Nanobody edits against a bacterial acyltransferase

The nanobody covers a mostly loop-built surface of a bacterial acyltransferase, where valine and proline side chains lie among asparagines, threonines and exposed backbone groups. The structures and binding outcomes here are all computed, with no affinity measurements behind them.

Target sequence: MERCSKNGAISRTALFQTFGNARIRVGRGVWIARGCSLITANHDLANPDVHAEPQNIDLGDHCWLGANVVITPGVVLGPHTVVGANAVVTKGFPEGHCVLGGVPAKVIKRLDNTLEKEADR

Starting nanobody: QVQLVESGGGLVQPGGSLRLSCAASGFTFSRYMMNWYRQVPGQGLEWVTSILFRGLTRYADSVKGRFTVSRDNPKSTVSLQMNSLKPEDTGVYYCMAVALGADGEEHWGQGTQVTVSS

Here is the predicted structure of the unmutated complex.
Amino acid sequence: MERCSKNGAISRTALFQTFGNARIRVGRGVWIARGCSLITANHDLANPDVHAEPQNIDLGDHCWLGANVVITPGVVLGPHTVVGANAVVTKGFPEGHCVLGGVPAKVIKRLDNTLEKEADR
Amino acid sequence: QVQLVESGGGLVQPGGSLRLSCAASGFTFSRYMMNWYRQVPGQGLEWVTSILFRGLTRYADSVKGRFTVSRDNPKSTVSLQMNSLKPEDTGVYYCMAVALGADGEEHWGQGTQVTVSS
């Protein structure tokens, strides 16, 4: 099941879709649960030959994506971002240290700097 | 100018069905996630369902198995088929569009009333 992220785990059922030169970059200690989709380009389902410009996705260190999370093109998640199950992340949260939930995902809780002390664990 | 116009609300008996529609204009419809919310009397605004640019859907637990969301990109419409309606489903239903891959700008319709009552 698990691969690549040091001290983290990425479900083998997570979908990583890249287009063109866009990349999905994953930090250390990242957990990505089953059924997540990380997609670097939007396109019209009725016209698959029309593609929006691909955009990178960046997951900072110690992010945790719950089951069935969708990350859309151009999203940057800062460190220590937790995303609740079934959430759809439609914009970036580059400062990190937060809990996201819902569709579209919004901050439901801010985390303070005490998480840096927990990173020693 | 962005517009979302809901229609199809009305009065229905418990166990009945309604189909809501939302007509969109003023933006590239296929690049938006489309959503339904409801304002239930005595409660705040509640998320009901969403449909993603790839036709992927999400539903609140309270409506799973009873409601079905769909979209027609050529016609710029999103629909909500509501079956097995309960009095608890009574409320004003709003269509909402969210831009993907951008700042997450939200556009809201004016709402359509759904009343489930004997």

Numbering runs sequentially along each chain, without an antibody scheme. At the start, the nanobody's CDR1 and framework meet the target around Val103, CDR2 reaches from target Gln17 to Asn86 and Val88, and CDR3 lies by target Thr90 and Lys106. Every edit is to the nanobody, and each variant is made from and compared with the template, the best design so far.

Variant 1. The edit is p.Arg58Ser in CDR2, where the arginine hydrogen-bonds to the backbone of target Asn68 and Asn86 and rests against target Val103. The variant is predicted to bind much worse, and no reliable complex emerges. Serine is probably too short to reach the backbone groups that arginine engages.

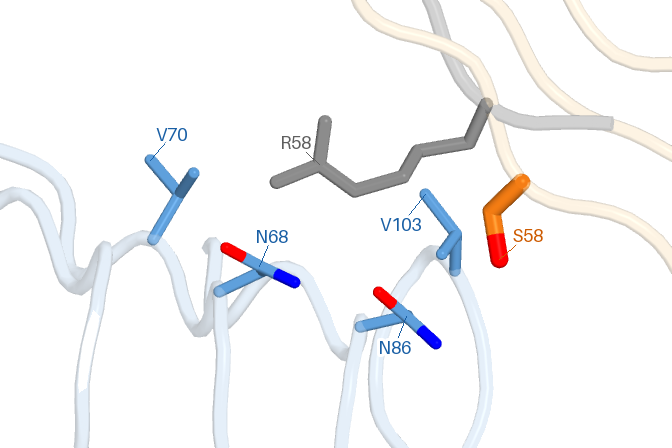
The p.Arg58Ser edit near target Asn68, Asn86 and Val103, with the old side chain gray, the new one orange and target residues blue. In every panel, a dashed line is a polar contact in that particular model; the text goes by what most predictions agree on, which may be fewer bonds.

Variant 2. With p.Arg58Tyr, an aromatic residue replaces the same link to target Asn68, Asn86 and Val103. This is computed to be strongly unfavorable, leaving the nanobody's placement uncertain. Bulk alone seems insufficient: a rigid ring with a hydroxyl cannot reproduce the flexible reach and hydrogen-bond donors of arginine.

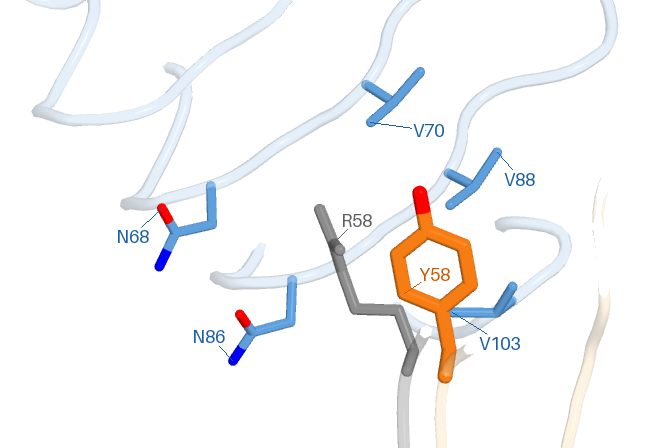
The p.Arg58Tyr edit beside target Asn68, Asn86, Val88 and Val103.

Variant 3. In CDR3, p.Gly101Ile replaces a glycine that makes a backbone-to-backbone hydrogen bond with target Thr90. Predicted binding is far worse, with no dependable pose. Isoleucine has the same backbone bonding groups, so the likely trouble is that its branched side chain crowds the site or restricts the loop's shape.

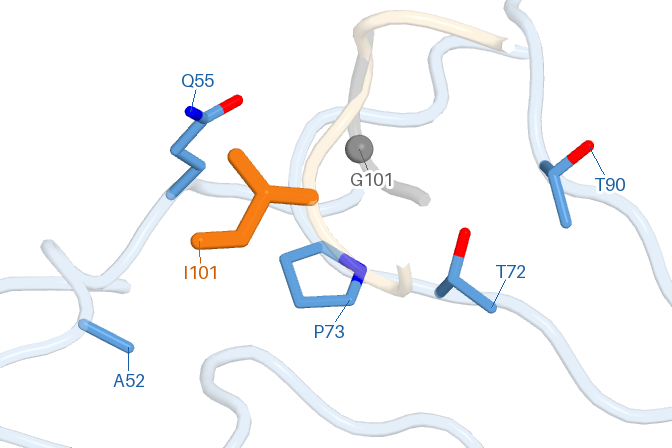
The p.Gly101Ile edit among target Thr72, Pro73 and Thr90.

Variant 4. This variant is p.Met33Leu + p.Val98Asn + p.Gly101Thr. Met33 in CDR1 lies against target Val88, Val103 and Pro104, while in CDR3 Val98 touches target Thr90 and Gly101 bonds to its backbone. The set is computed to be highly unfavorable and yields no trustworthy complex. Reshaped nonpolar packing and a branched residue at 101 are both plausible causes.

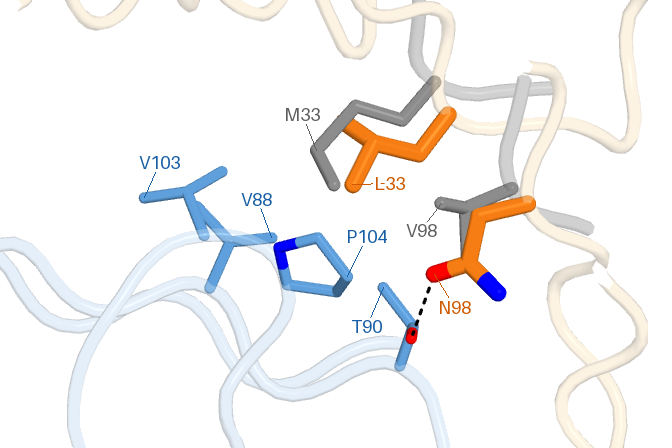
The p.Met33Leu and p.Val98Asn edits by target Val88, Thr90, Val103 and Pro104.

Variant 5. The edits p.Gly101Ser + p.Asp103Ser + p.Gly104Lys all fall in CDR3. Gly101 bonds to target Thr90, Asp103 grazes target Lys91, and Gly104 brushes both. The nanobody is predicted to bind much worse and cannot be placed with confidence. Losing glycines may stiffen the loop, and the added net positive charge may repel target Lys91.

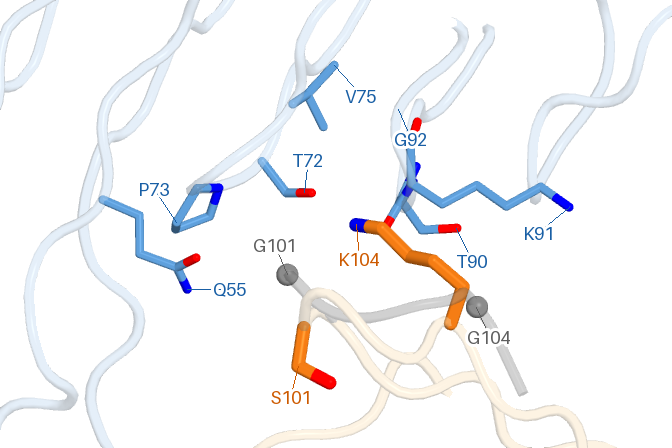
The p.Gly101Ser and p.Gly104Lys edits near target Thr90 and Lys91, with the variant laid onto the template's pose.

Variant 6. The edit p.Leu52Arg changes a CDR2 leucine that sits against target Val88. It is computed to be unfavorable, though less severely than the preceding variants, and the binding geometry is unresolved. A long, charged side chain is probably a poor partner for this nonpolar spot.

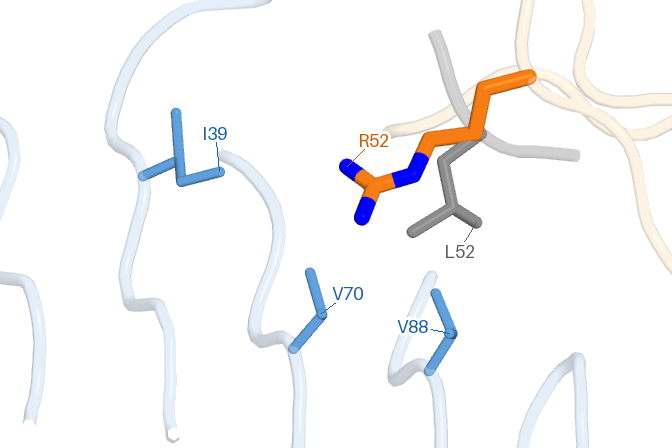
The p.Leu52Arg edit near target Ile39, Val70 and Val88.

Variant 7. In p.Leu100Gln + p.Asp103Leu + p.Glu106Asp, the old CDR3 residues respectively pack against target Thr90, skim target Lys91 and form a salt bridge with target Lys106. The variant is predicted to bind far worse, without a credible pose. A more polar residue at 100, a lost charge and a shorter acid could each contribute.

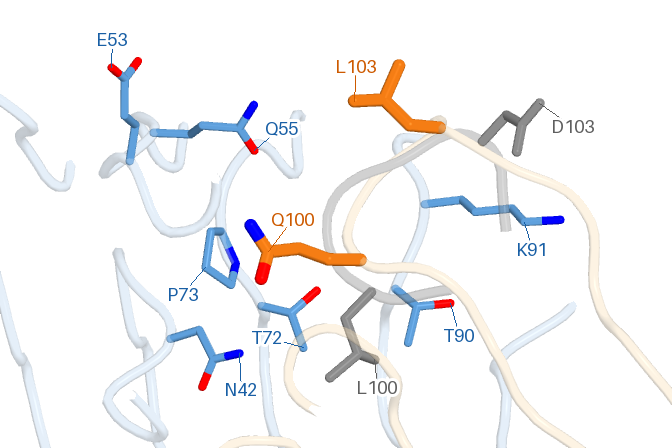
The p.Leu100Gln and p.Asp103Leu edits around target Thr72, Thr90 and Lys91.

Variant 8. The CDR2 edit p.Phe53Val removes a ring that leans on target Ile39 and Asn42. The computed effect is very unfavorable, and no convincing arrangement is found. Valine probably gives up the ring's packing while offering no polar interaction in exchange.

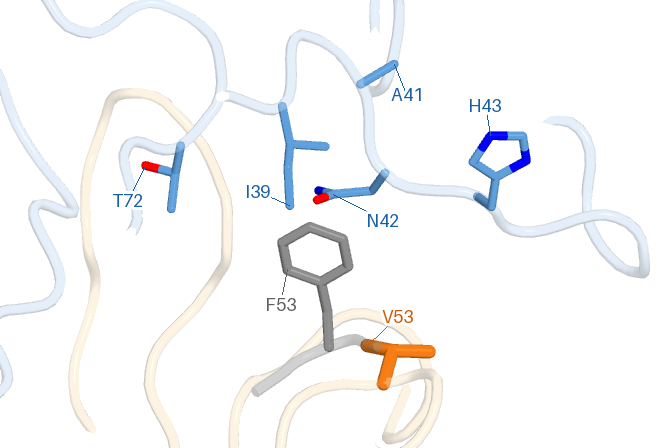
The p.Phe53Val edit beside target Ile39, Asn42 and His43.

Variant 9. With p.Glu106Asn, a shorter, neutral amide replaces the CDR3 glutamate that pairs with target Lys106. The result is predicted to bind much worse, and its pose is uncertain. Because the edit stands alone, it suggests that the glutamate's charge, its reach or both help hold this template in place.

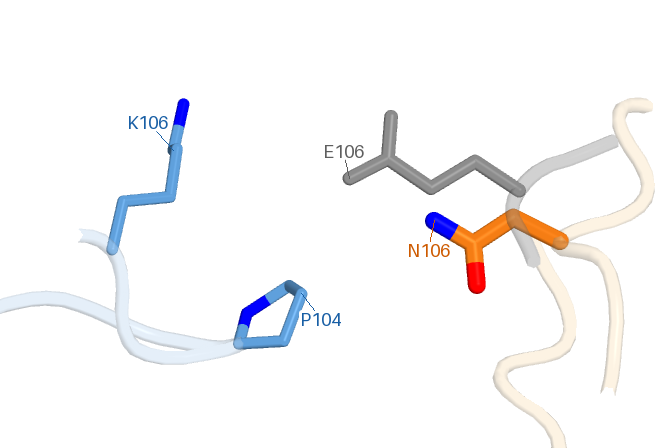
The p.Glu106Asn edit near target Pro104 and Lys106.

Variant 10. The combination p.Ser30Lys + p.Leu52Phe + p.Gly101Tyr spans the three CDRs. Ser30 only brushes target Asp44, Leu52 contacts target Val88, and Gly101 bonds to target Thr90. The variant is predicted to bind worse, with no well-defined complex. The new rings may be hard to accommodate, although no edit can be singled out.

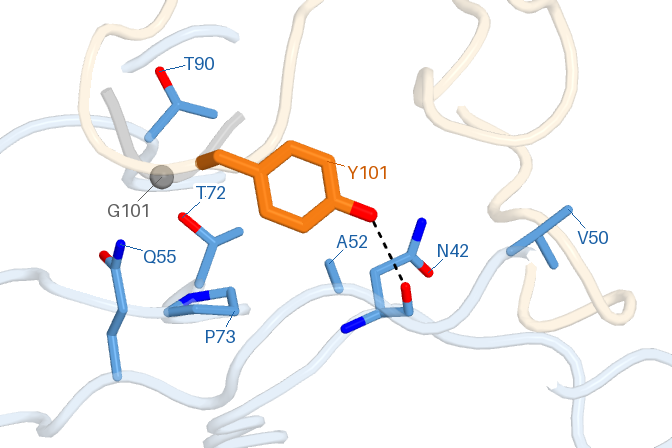
The p.Gly101Tyr edit among target Thr72, Pro73 and Thr90.

Variant 11. The edit p.Leu56Ile swaps isomers at a CDR2 position with no consistent target contact. The variant is predicted to bind better. Ile56 now packs against target Val70, probably because branching closer to the backbone puts nonpolar atoms where the valine can meet them. The edit is carried forward in a new template.

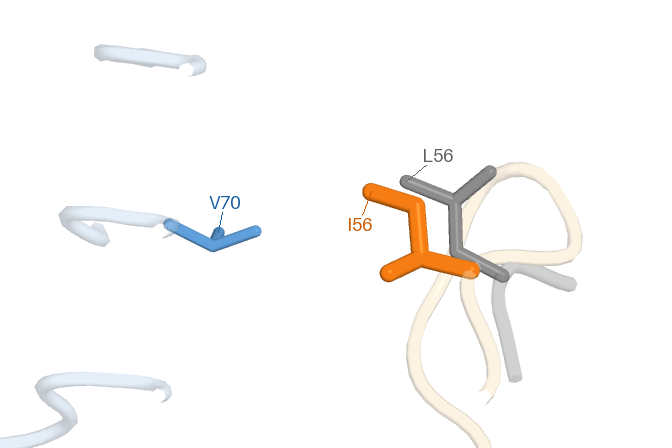
The p.Leu56Ile edit next to target Val70.

Variant 12. In this template, p.Arg58Leu removes hydrogen bonds to the backbone of target Asn68 and Asn86, along with packing against target Asn86 and Val103. It is computed to be strongly unfavorable, and the nanobody has no reliable placement. Leucine can pack but has no side-chain donors, which suggests that the arginine's polar tip matters.

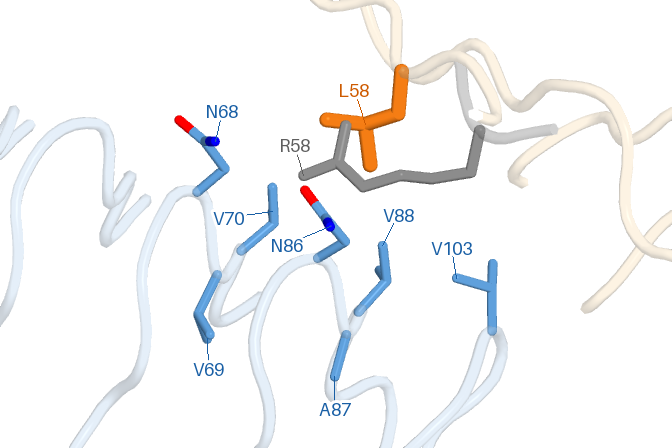
The p.Arg58Leu edit by target Asn68, Val70, Asn86 and Val103.

Variant 13. The edits are p.Ile56Arg + p.Arg58Pro + p.Asp103Thr. Ile56 touches target Val70, Arg58 bonds to target Asn68 and Asn86, and Asp103 grazes target Lys91. Far worse binding is predicted, with the complex unresolved. Losing Arg58 may be enough to explain this, and an arginine at 56 evidently does not make up for the combined changes.

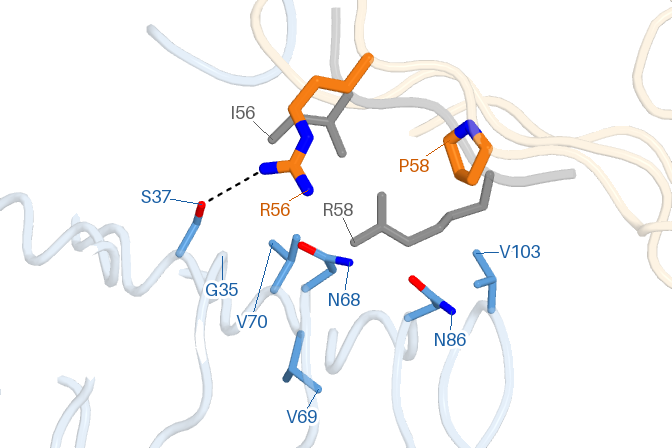
The p.Arg58Pro and p.Ile56Arg edits near target Asn68, Val70 and Asn86.

Variant 14. In p.Leu52Pro + p.Arg54Thr + p.Leu100Lys, Leu52 lightly touches target Val70, Thr72 and Val88, Arg54 hydrogen-bonds to target Gln17, and Leu100 rests on target Thr90. The combination is computed to be very unfavorable and gives no dependable pose. Proline may distort CDR2 and lysine brings charge to a packing position, but their effects are not separated.

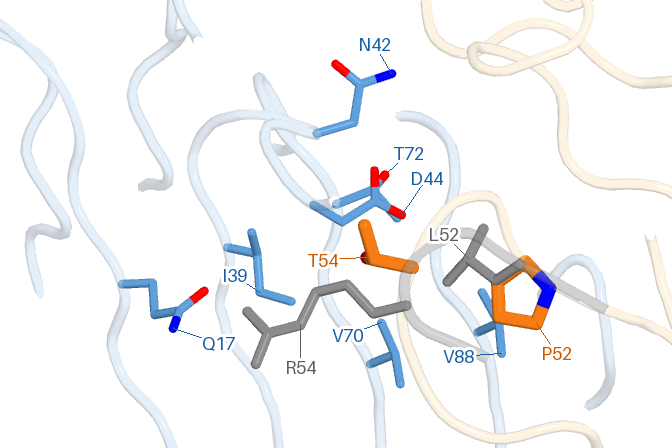
The p.Arg54Thr and p.Leu52Pro edits near target Gln17, Ile39 and Val88, with the variant laid onto the template's pose.

Variant 15. This variant is p.Phe53Ser + p.Gly101Tyr + p.Glu106Asp. Phe53 lies against target Ile39 and Asn42, Gly101 bonds to target Thr90, and Glu106 makes only glancing contact with target Lys106 in this template. It is predicted to bind much worse, and no clear docking emerges. Lost packing at 53 and crowding at 101 are both possible reasons.

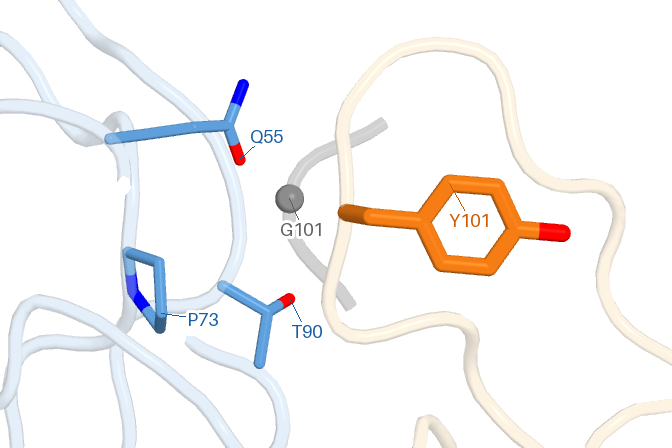
The p.Gly101Tyr edit beside target Gln55, Pro73 and Thr90.

Variant 16. The edit p.Arg54Glu reverses the charge of the CDR2 residue that hydrogen-bonds to target Gln17. Predicted binding is essentially unchanged. Glu54 has no lasting target contact, while the nanobody's Phe53 gains packing against target His43. The bond to Gln17 seems dispensable, or its loss is offset by that packing. The template keeps Arg54.

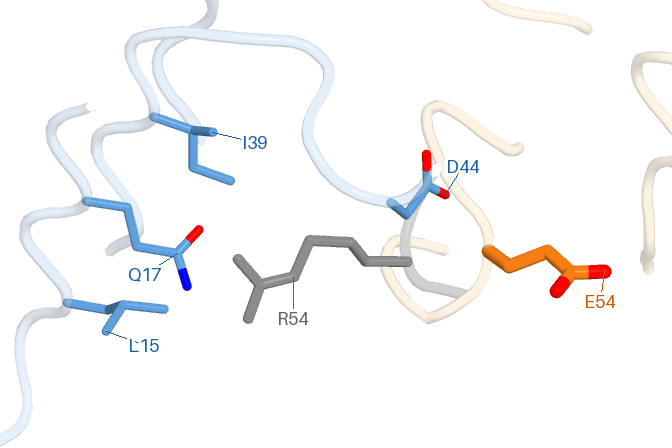
The p.Arg54Glu edit near target Gln17, Ile39 and Asp44.

Variant 17. In p.Ser30Asn + p.Phe53Asn + p.Gly55Phe, Ser30 just reaches target Asn42, Phe53 packs against target Ile39 and Asn42, and Gly55 has no regular partner. Together the edits are computed to be favorable. Asn53 hydrogen-bonds to target Asn42 and the nanobody's Leu52 now packs against that residue, while Arg54 loses its bond to target Gln17. Asn30 remains marginal and Phe55 makes no stable contact. Pairing amides may more than repay the lost ring, but no variant isolates that effect. All three edits pass into the new template.

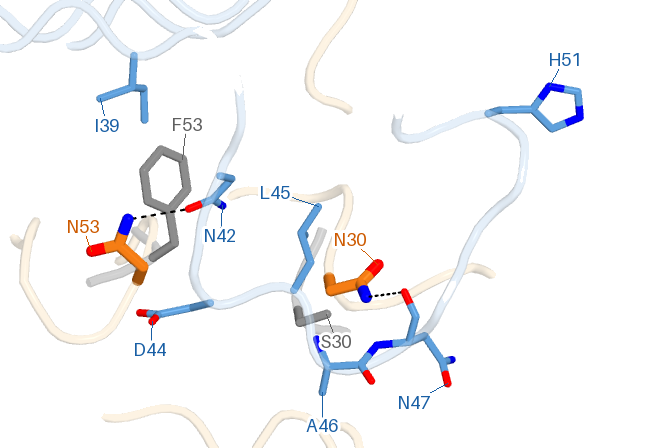
The p.Ser30Asn and p.Phe53Asn edits around target Ile39, Asn42 and Asp44.

Variant 18. The edits are p.Tyr32Leu + p.Arg54Glu + p.Arg58Leu. Tyr32 in CDR1 has no consistent contact, Arg54 skims target Asp44, and Arg58 bonds to the backbone of target Asn68 and Asn86 while packing on target Asn86, Val88 and Val103. The variant is predicted to bind far worse. Leu32 still has no partner, Glu54 sits near the like-charged target Asp44, and Leu58 packs against target Val70 and Val88 without the hydrogen bonds. Ile56 loses target Val70, and the framework's bond to the backbone of target Val103 shifts from Trp47 to Tyr37. The missing arginine bonds probably matter, with repulsion perhaps adding to the cost.

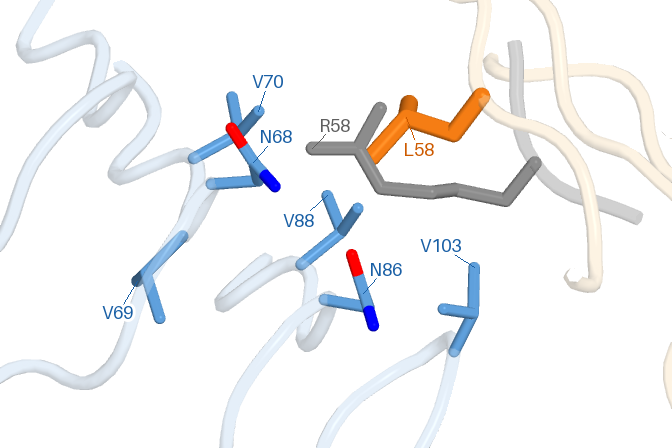
The p.Arg58Leu edit among target Asn68, Val70, Asn86 and Val88.

Variant 19. With p.Asn53Leu + p.Arg58Leu + p.Ala102Asn, the nanobody gives up the side chains that bond to target Asn42 and to the backbone of target Asn68 and Asn86, plus a CDR3 alanine that brushes target Lys91. The set is computed to be highly unfavorable, with no trustworthy pose. The leucines likely leave polar target groups unpaired, though the individual costs are unknown.

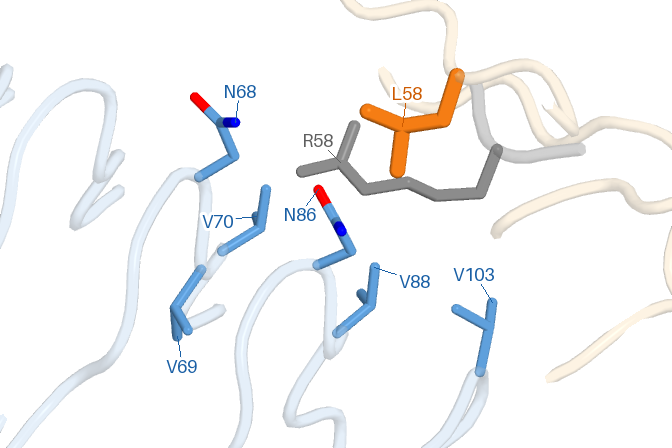
The p.Arg58Leu edit near target Asn68, Asn86, Val88 and Val103.

The best design overall is variant 17, which carries p.Ser30Asn + p.Phe53Asn + p.Gly55Phe + p.Leu56Ile. It is predicted to bind much better than the starting nanobody, with moderate confidence in the modelled interface.

Final nanobody: QVQLVESGGGLVQPGGSLRLSCAASGFTFNRYMMNWYRQVPGQGLEWVTSILNRFITRYADSVKGRFTVSRDNPKSTVSLQMNSLKPEDTGVYYCMAVALGADGEEHWGQGTQVTVSS

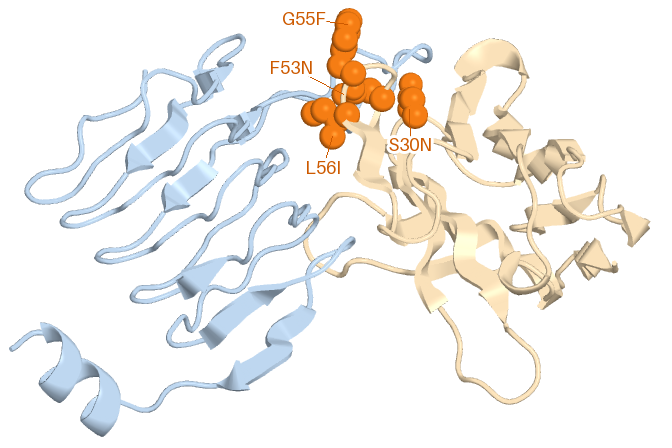
The final complex, with the target pale blue, the nanobody pale orange and the side chains that differ from the start as orange spheres.

On this target, the predictions favor a nonpolar core held by well-placed polar contacts. The best-supported nanobody positions are Arg58, whose long side chain donates hydrogen bonds to the backbone of target Asn68 and Asn86, and Gly101, which bonds backbone to backbone with target Thr90. Every variant replacing either is predicted to bind worse. Glutamate at 106 is also favored, opposite target Lys106.

For packing, the models favor isoleucine at 56 against target Val70 and leucine at 52, which ends up against target Asn42 and Thr72. The nanobody's Met33, Trp47, Val98 and Leu100 together cover target Val88, Thr90, Val103 and Pro104, although none is tested alone. At 53, an asparagine paired with target Asn42 is favored in the company of Asn30 and Phe55.

The predictions argue against serine, tyrosine or leucine at 58, added side chains at 101, arginine at 52, valine at 53 and asparagine at 106. Position 54 appears more tolerant, but an acid there may be a liability when it lies close to target Asp44.